Nanobody design against an SgcJ/EcaC family oxidoreductase

The target was an SgcJ/EcaC family oxidoreductase from a Saprospiraceae bacterium: MKNAMKFCLTLLASLLFIGAANTLQAQEDGVASEIDNFVAKWQEDYNKADVDGLLSHYSEDAIQIRETGEELKGADAIAANYKAFFDGMTAKADIKVGEVYKVADDVVLVSGTYELSGSNKKSGEEFASSGTYSTLAKKNGDEWVIERHMVAVPVKTAETQKSDAKE

The starting nanobody, numbered sequentially along its chain: QVQLQESGGGLVQAGGSLRLSCAASGSNISDGTMTWYRQAPGKQREWVATMFVGGGIVYASSVEGRFTLSRDNAKNTVYLQMNSLKPEDTAVYYCNLEQDGAEYWGQGTQVTVSS

The predicted pose of the binder on its target:
Amino acid sequence: MKNAMKFCLTLLASLLFIGAANTLQAQEDGVASEIDNFVAKWQEDYNKADVDGLLSHYSEDAIQIRETGEELKGADAIAANYKAFFDGMTAKADIKVGEVYKVADDVVLVSGTYELSGSNKKSGEEFASSGTYSTLAKKNGDEWVIERHMVAVPVKTAETQKSDAKE
Amino acid sequence: QVQLQESGGGLVQAGGSLRLSCAASGSNISDGTMTWYRQAPGKQREWVATMFVGGGIVYASSVEGRFTLSRDNAKNTVYLQMNSLKPEDTAVYYCNLEQDGAEYWGQGTQVTVSS
């Protein structure tokens, strides 16, 4: 009797652990796929120069931190920046998701790389740029939105290692 | 009235560096789009780099990786750090501010890169 009771309790503990592990794996797999889709939708809107579509991916109080260290605070400032950019430039983005770190059930930190290319509409001259990004995204209902976004430009080799201090 | 003043040009040997400044008065540079252009003798004016409202930056492919655009909002000044200079970079460099549908130009600063 005592040995059968201990064996039953050990089996129940093992089954509970297996179930919790599977639930966590399923949540992580689901979140990574959701973030891939979110980035793809953002990229599609960028590649169409759809400022309204782009801004639908941002919370009203989102902050976008530029490579200069300057902050765009709020949806209106972010929209004005994209409008000014697409008024002057054509552009295509190729965004790669690197890591998706689950901070909470409804909050992730996403990091990855980007490549941009395009041209100045006025002159026809081409540009290309690349870097890394970090994005804090929060799930609002069924939709992910950007709360915080920042980019980092690769450190230049020996001649340009003296970057301006961030503000 | 908006005024832009470039400075920092000069004569430099190929492979050298210069830092250009564009100081603005009469407007905040953070409220508009700042662009560097250059013009060599006998050539059309050529786009170099643009800083948009909010600090986004794009460079022309001919200068990418060699030139760095930055700004100091407290001094109302945009900087162009030019490294690995080539004779082909020889030109008068102009800064431009675009704000509320208007354009403003500086008078330019000469950059000469000798071989």

Every structure and outcome here came from prediction, and no affinity was measured.

Trial 1. We began with p.Gly56Asn in the binder's CDR2, where glycine only grazed target Arg66, Glu67 and Asn81. Predicted engagement of the target intensified, and the swap was kept. Asn56 lay against Arg66 and hydrogen-bonded to Asn81, as did the backbone of binder Val53. A small amide probably suited these polar neighbours.

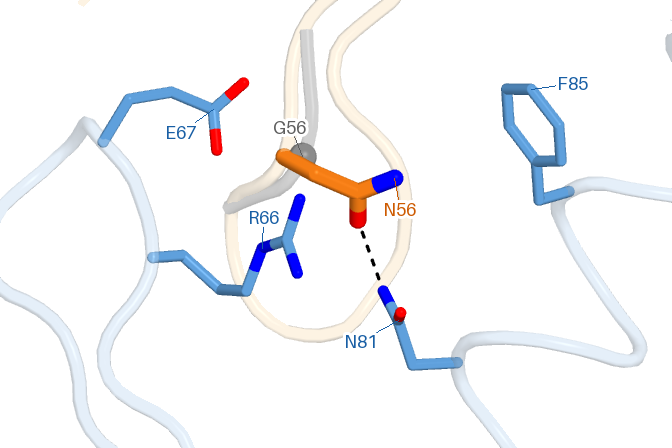
The p.Gly56Asn swap near target Arg66, Glu67 and Asn81, with the old side chain gray, the new one orange and target residues blue. The close-ups each come from a single predicted structure, whose polar contacts are dashed; a bond that most other predictions lack is treated as absent in the text.

Trial 2. Next came p.Met51Trp with p.Gly54Ile. The methionine had brushed target Thr68, and the glycine Arg66, Glu70, Leu72 and Asn81. When the pair was modeled, the complex was greatly destabilized. Trp51 rested on Thr68 and Ile54 on Leu72, but binder Val53 lost its backbone bond to Asn81. Either bulky residue might have displaced the loop.

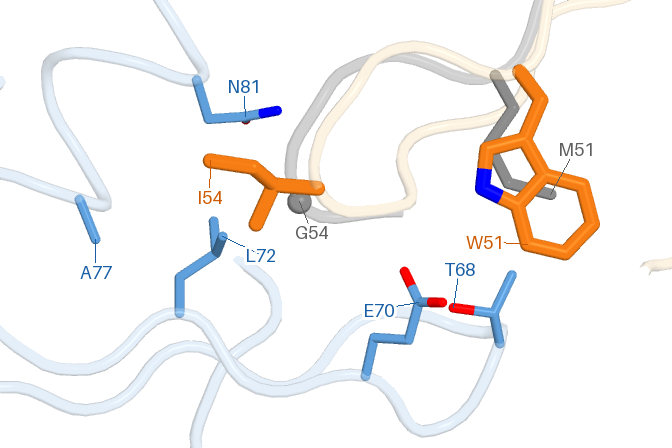
The p.Met51Trp and p.Gly54Ile swaps near target Thr68, Glu70, Leu72 and Asn81.

Trial 3. The swap p.Gly54Pro changed that same lightly touching glycine alone. The predicted outcome was a less stable complex. Pro54 reached target Leu72, while binder Val58 came off target Met89. Proline's ring restricts the backbone, so the loop may have needed a shape that glycine allowed.

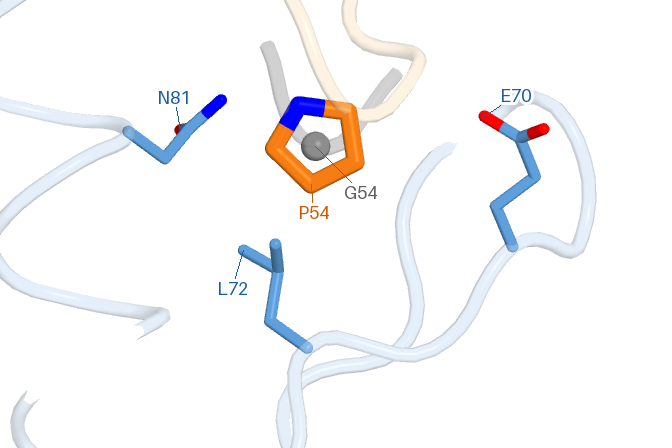
The p.Gly54Pro swap near target Glu70, Leu72 and Asn81.

Trial 4. Here p.Val53Phe was paired with p.Gln99Arg in CDR3. The valine's backbone had bonded to target Asn81, and the glutamine had no steady contact. The binder was predicted to be tighter than the best design so far, and both swaps were carried forward.  Phe53 spread over target Leu72 and helix residues Ala80, Asn81 and Ala84, and binder Gly54 took over the backbone bond. Arg99 found no lasting partner, so the ring covering this largely nonpolar patch was the likelier cause, though neither swap was tested alone.

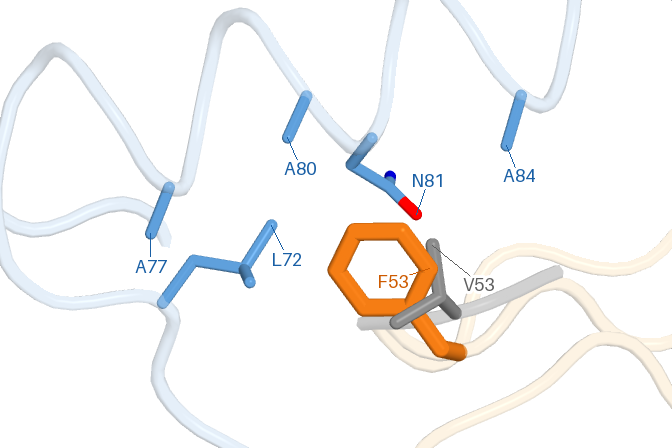
The p.Val53Phe swap near target Leu72, Ala80, Asn81 and Ala84.

Trial 5. With p.Gly54Ser we returned to the glycine, whose backbone now bonded to target Asn81. Predicted engagement waned sharply. Ser54 touched target Leu72 and made its own hydrogen bond to Asn81, but binder Asn56 lost its bond there, and binder Glu64 lost a salt bridge to target Lys156. Even a small side chain apparently upset the loop.

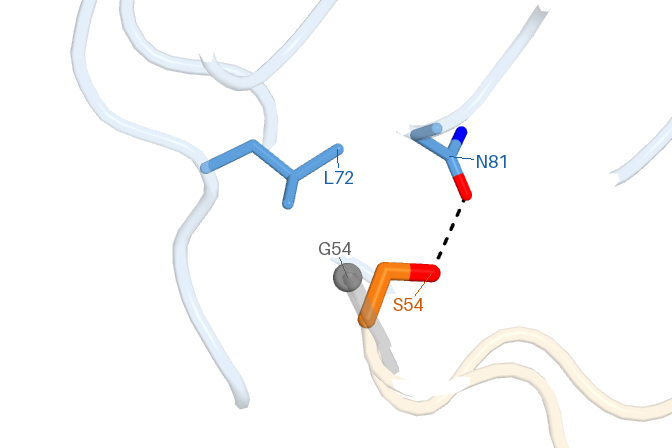
The p.Gly54Ser swap beside target Leu72 and Asn81.

Trial 6. The swap p.Phe53Thr removed the ring lying on target Leu72, Ala80, Asn81 and Ala84. In the model, the complex was destabilized. Thr53 only skimmed target Glu70 and Asn81, and was presumably too short to cover the patch.

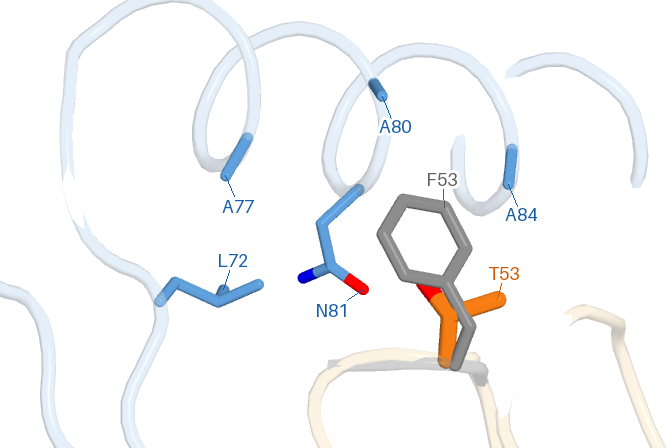
The p.Phe53Thr swap near target Leu72, Ala80, Asn81 and Ala84.

Trial 7. The reversal p.Asn56Gly took away the side chain that met target Arg66 and bonded to Asn81. The computed outcome was a weaker complex. Gly56 hardly reached Arg66 or Glu67, and the backbone bond to Asn81 moved from binder Gly54 to Phe53. Together with the first trial, this suggested that the asparagine helped anchor the loop.

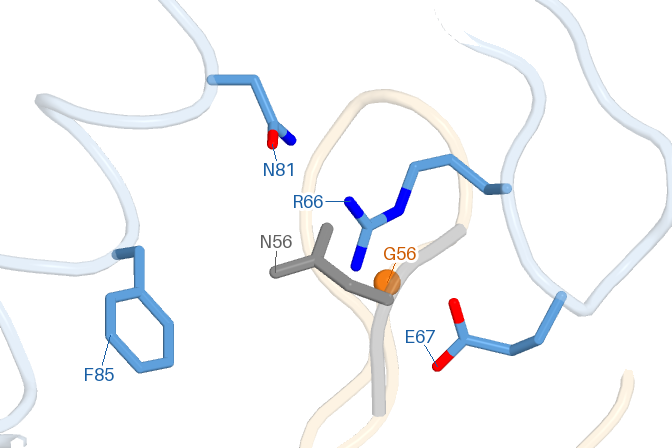
The p.Asn56Gly swap near target Arg66, Glu67 and Asn81.

Trial 8. Then p.Asn56Ser came with p.Ile57Lys. The asparagine had engaged target Arg66 and Asn81, and the isoleucine had rested on Thr68. This binder was predicted to be far looser than the best design so far. Ser56 hydrogen-bonded to Arg66, while Lys57 lay against target Glu67 and bonded to it through the backbone. These contacts may not have made up for those with Asn81 and Thr68, but the two effects could not be separated.

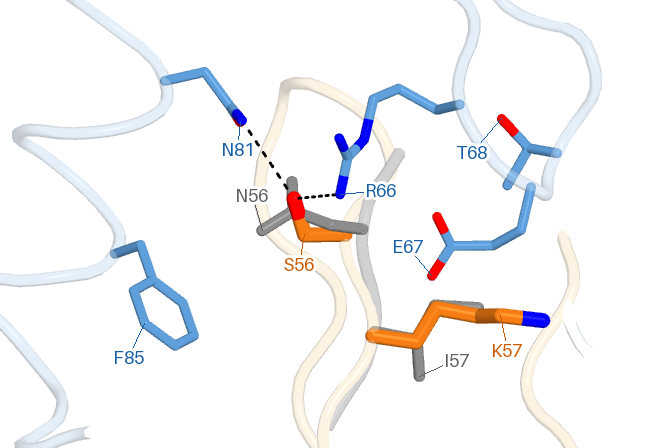
The p.Asn56Ser and p.Ile57Lys swaps near target Arg66, Glu67, Thr68 and Asn81.

Trial 9. The swap p.Tyr59Leu replaced a tyrosine in faint contact with target Glu126 and Phe127. Predicted engagement persisted essentially unchanged, and the tyrosine stayed. Leu59 brushed the same residues and Ala128, so the ring had probably contributed little.

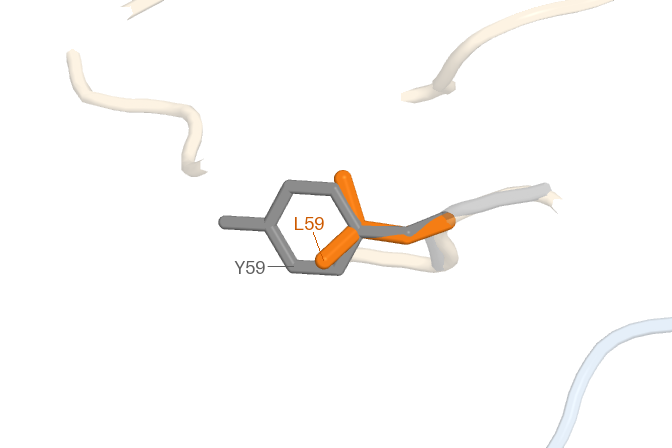
The p.Tyr59Leu swap, with no target residue close enough to draw.

Trial 10. With p.Tyr59Val, the tyrosine bordering target Glu126 and Phe127 gave way to something smaller still. The modeled complex was about as stable as before, and the swap was not adopted. Val59 made the same glancing contacts as leucine, consistent with a position at the rim of the interface.

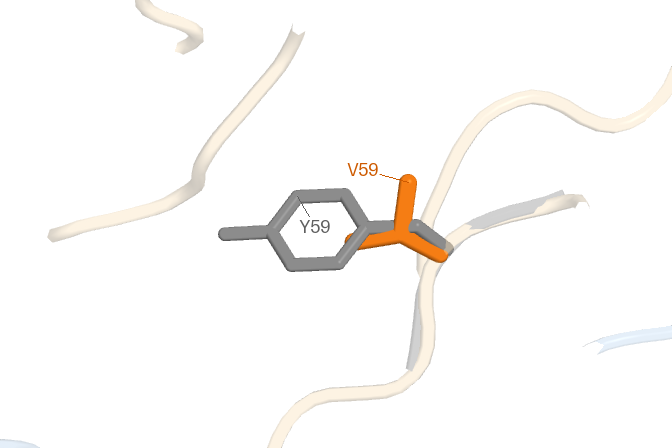
The p.Tyr59Val swap, with no target residue near enough to show.

Trial 11. Next, p.Phe52Ser was combined with p.Gly55Val. The phenylalanine had sat on target Ala84, Phe85 and Met89, and the glycine had grazed Arg66, Glu67 and Thr68. The predicted outcome was a much less stable complex. Ser52 kept only faint contacts, while Val55 pressed on target Arg66, Glu70, Leu72 and Asn81, and binder Gly54 lost its bond to Asn81. Lost packing at 52, crowding at 55, or both could have been responsible.

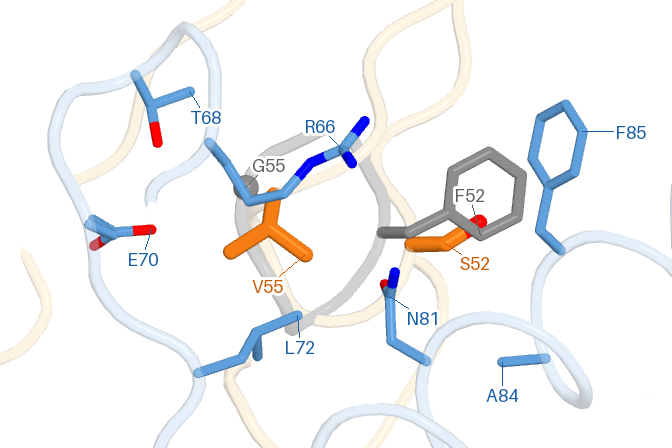
The p.Phe52Ser and p.Gly55Val swaps near target Arg66, Glu70, Leu72, Asn81, Ala84 and Phe85.

Trial 12. The swap p.Gly55Phe altered only the glycine beside target Arg66, Glu67 and Thr68. The binder was expected to be much looser than the best design so far. Phe55 lay on target Arg66 and Glu70, but the binder lost Gly54's bond to Asn81, Asn56's packing on Arg66 and Glu64's salt bridge to Lys156. A side chain here seemed to disrupt more useful contacts.

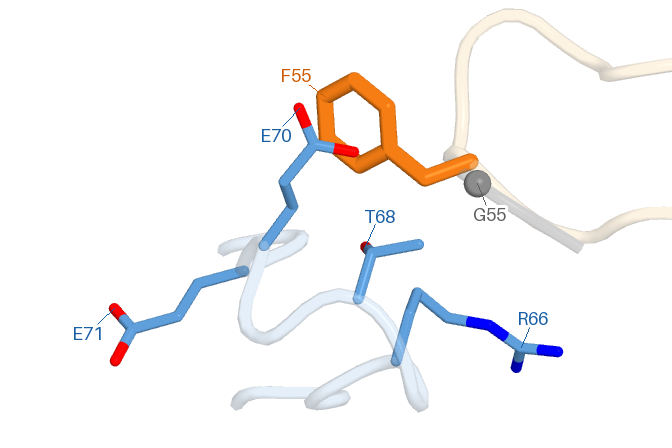
The p.Gly55Phe swap near target Arg66, Thr68 and Glu70.

Trial 13. We saw p.Gly54Pro again, now with Phe53 next door and the glycine's backbone bonded to target Asn81. Predicted engagement fell steeply. Pro54 touched target Leu72 and Asn81, but binder Phe53 slipped off Ala80 and Asn81, and binder Thr50 left target Met89. The rigid residue probably kept the loop from seating its ring.

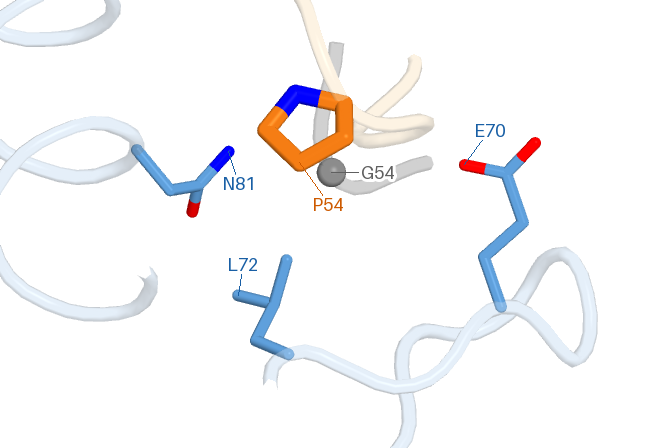
The p.Gly54Pro swap beside target Glu70, Leu72 and Asn81.

Trial 14. The pair p.Thr50Asp and p.Phe52Glu replaced a threonine touching target Met89 and a phenylalanine touching Ala84, Phe85 and Met89. When these were modeled, the complex was severely destabilized. No reliable binding arrangement emerged, so new contacts could not be read. Burying two negative charges against a hydrophobic surface would plausibly have been costly.

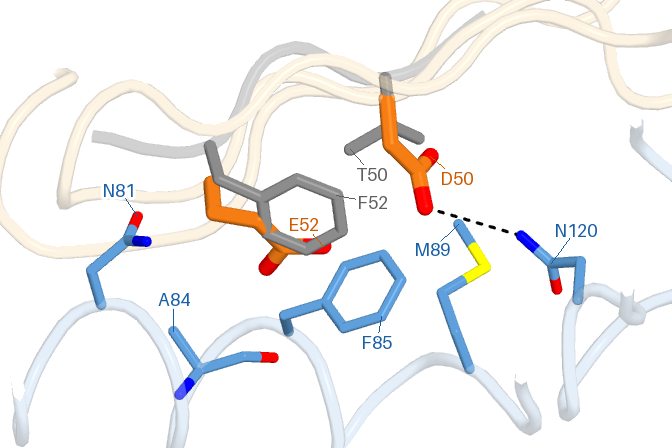
The p.Thr50Asp and p.Phe52Glu swaps near target Ala84, Phe85 and Met89.

Trial 15. The swap p.Phe53Gln put a flexible polar chain where the ring had covered target Leu72, Ala80, Asn81 and Ala84. The computed outcome was a destabilized complex. Gln53 scarcely met Asn81, and binder Glu64 lost target Lys156, although binder Glu98 gained a salt bridge to target Lys122. As with threonine, leaving the patch uncovered was the likely cost.

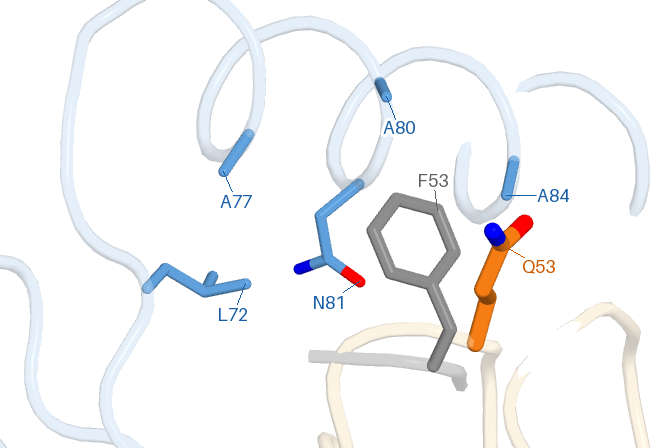
The p.Phe53Gln swap near target Leu72, Ala80, Asn81 and Ala84.

Trial 16. With p.Val58Trp, we enlarged a residue nestled against target Met89 and Phe127. The binder was predicted to be looser than the best design so far. Trp58 kept Phe127 and reached target Phe85 and Leu116, but neither it nor binder Thr50 still packed on Met89. The extra bulk may have pushed the binder away from that methionine.

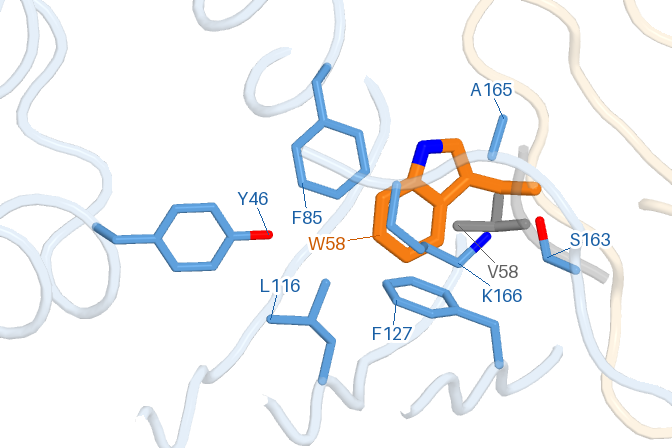
The p.Val58Trp swap near target Phe85, Leu116 and Phe127.

Trial 17. The swap p.Phe52Thr shrank the side chain lying on target Ala84, Phe85 and Met89. Predicted engagement held about level, and phenylalanine was retained. Thr52 still packed on Ala84 and Phe85 and hydrogen-bonded to target Asn81, which binder Asn56 released. Binder Asn56 and Val58 also closed onto Phe85, perhaps compensating for the missing ring.

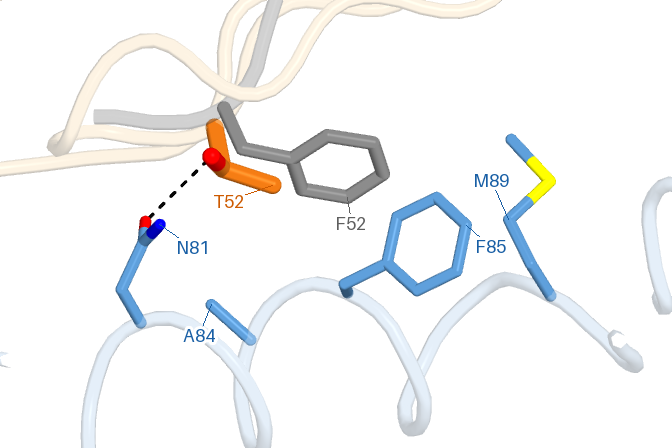
The p.Phe52Thr swap near target Asn81, Ala84, Phe85 and Met89.

Trial 18. Here p.Gly55Asn came with p.Val58Leu. The glycine had skirted target Arg66, Glu67 and Thr68, and the valine had rested on Met89 and Phe127. The modeled complex was destabilized. Asn55 met Arg66 and hydrogen-bonded to target Glu70, and Leu58 added target Phe85 to the valine's contacts. Binder Thr50 lost Met89, as it had with Trp58, but the contacts did not reveal which swap hurt.

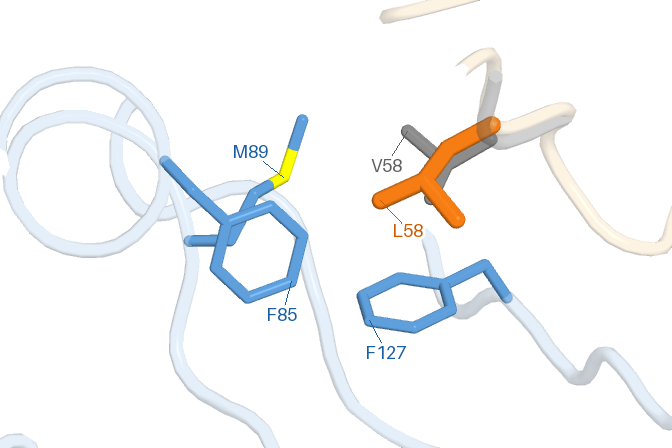
The p.Val58Leu swap near target Phe85, Met89 and Phe127.

The best design overall came from trial 4 and carried p.Val53Phe, p.Gly56Asn and p.Gln99Arg. It was predicted to bind far better than the start, with a confidently modeled interface.

Its sequence was: QVQLQESGGGLVQAGGSLRLSCAASGSNISDGTMTWYRQAPGKQREWVATMFFGGNIVYASSVEGRFTLSRDNAKNTVYLQMNSLKPEDTAVYYCNLERDGAEYWGQGTQVTVSS

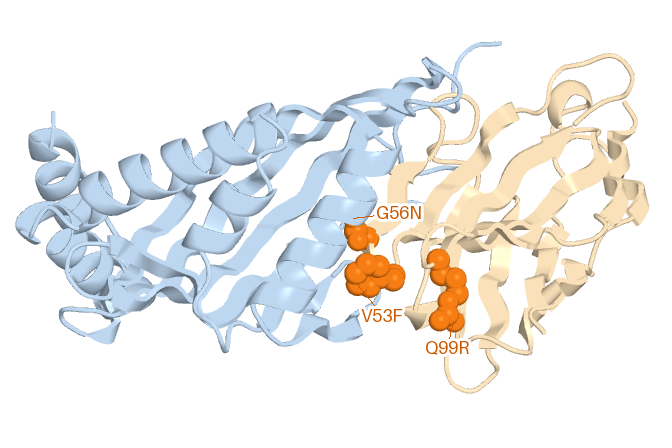
The whole final complex, with the target pale blue, the binder pale orange and the side chains that differ from the start as orange spheres.

So what did this target want? The predictions favored a CDR2 with a large hydrophobic ring at 53, covering target Leu72, Ala80 and Ala84, and an asparagine at 56, meeting target Arg66 and Asn81. They favored glycine at 54 and 55, where every design with a replacement fared worse despite new contacts. Binder Thr50, Phe52 and a compact Val58 covered the hydrophobic surface formed by target Phe85, Met89 and Phe127. Threonine served about equally well at 52, and position 59 tolerated leucine or valine.

Around that core, untested binder residues supplied further modeled contacts: Trp47 packed on target Met89 and Phe127, Ser61 hydrogen-bonded to target Glu126, and Glu64, Arg71 and Glu103 formed salt bridges with target Lys156, Glu70 and Lys122, respectively. The predictions argued against side chains at 54 or 55, polar replacements at 53, tryptophan at 58, and a pair of acids at 50 and 52.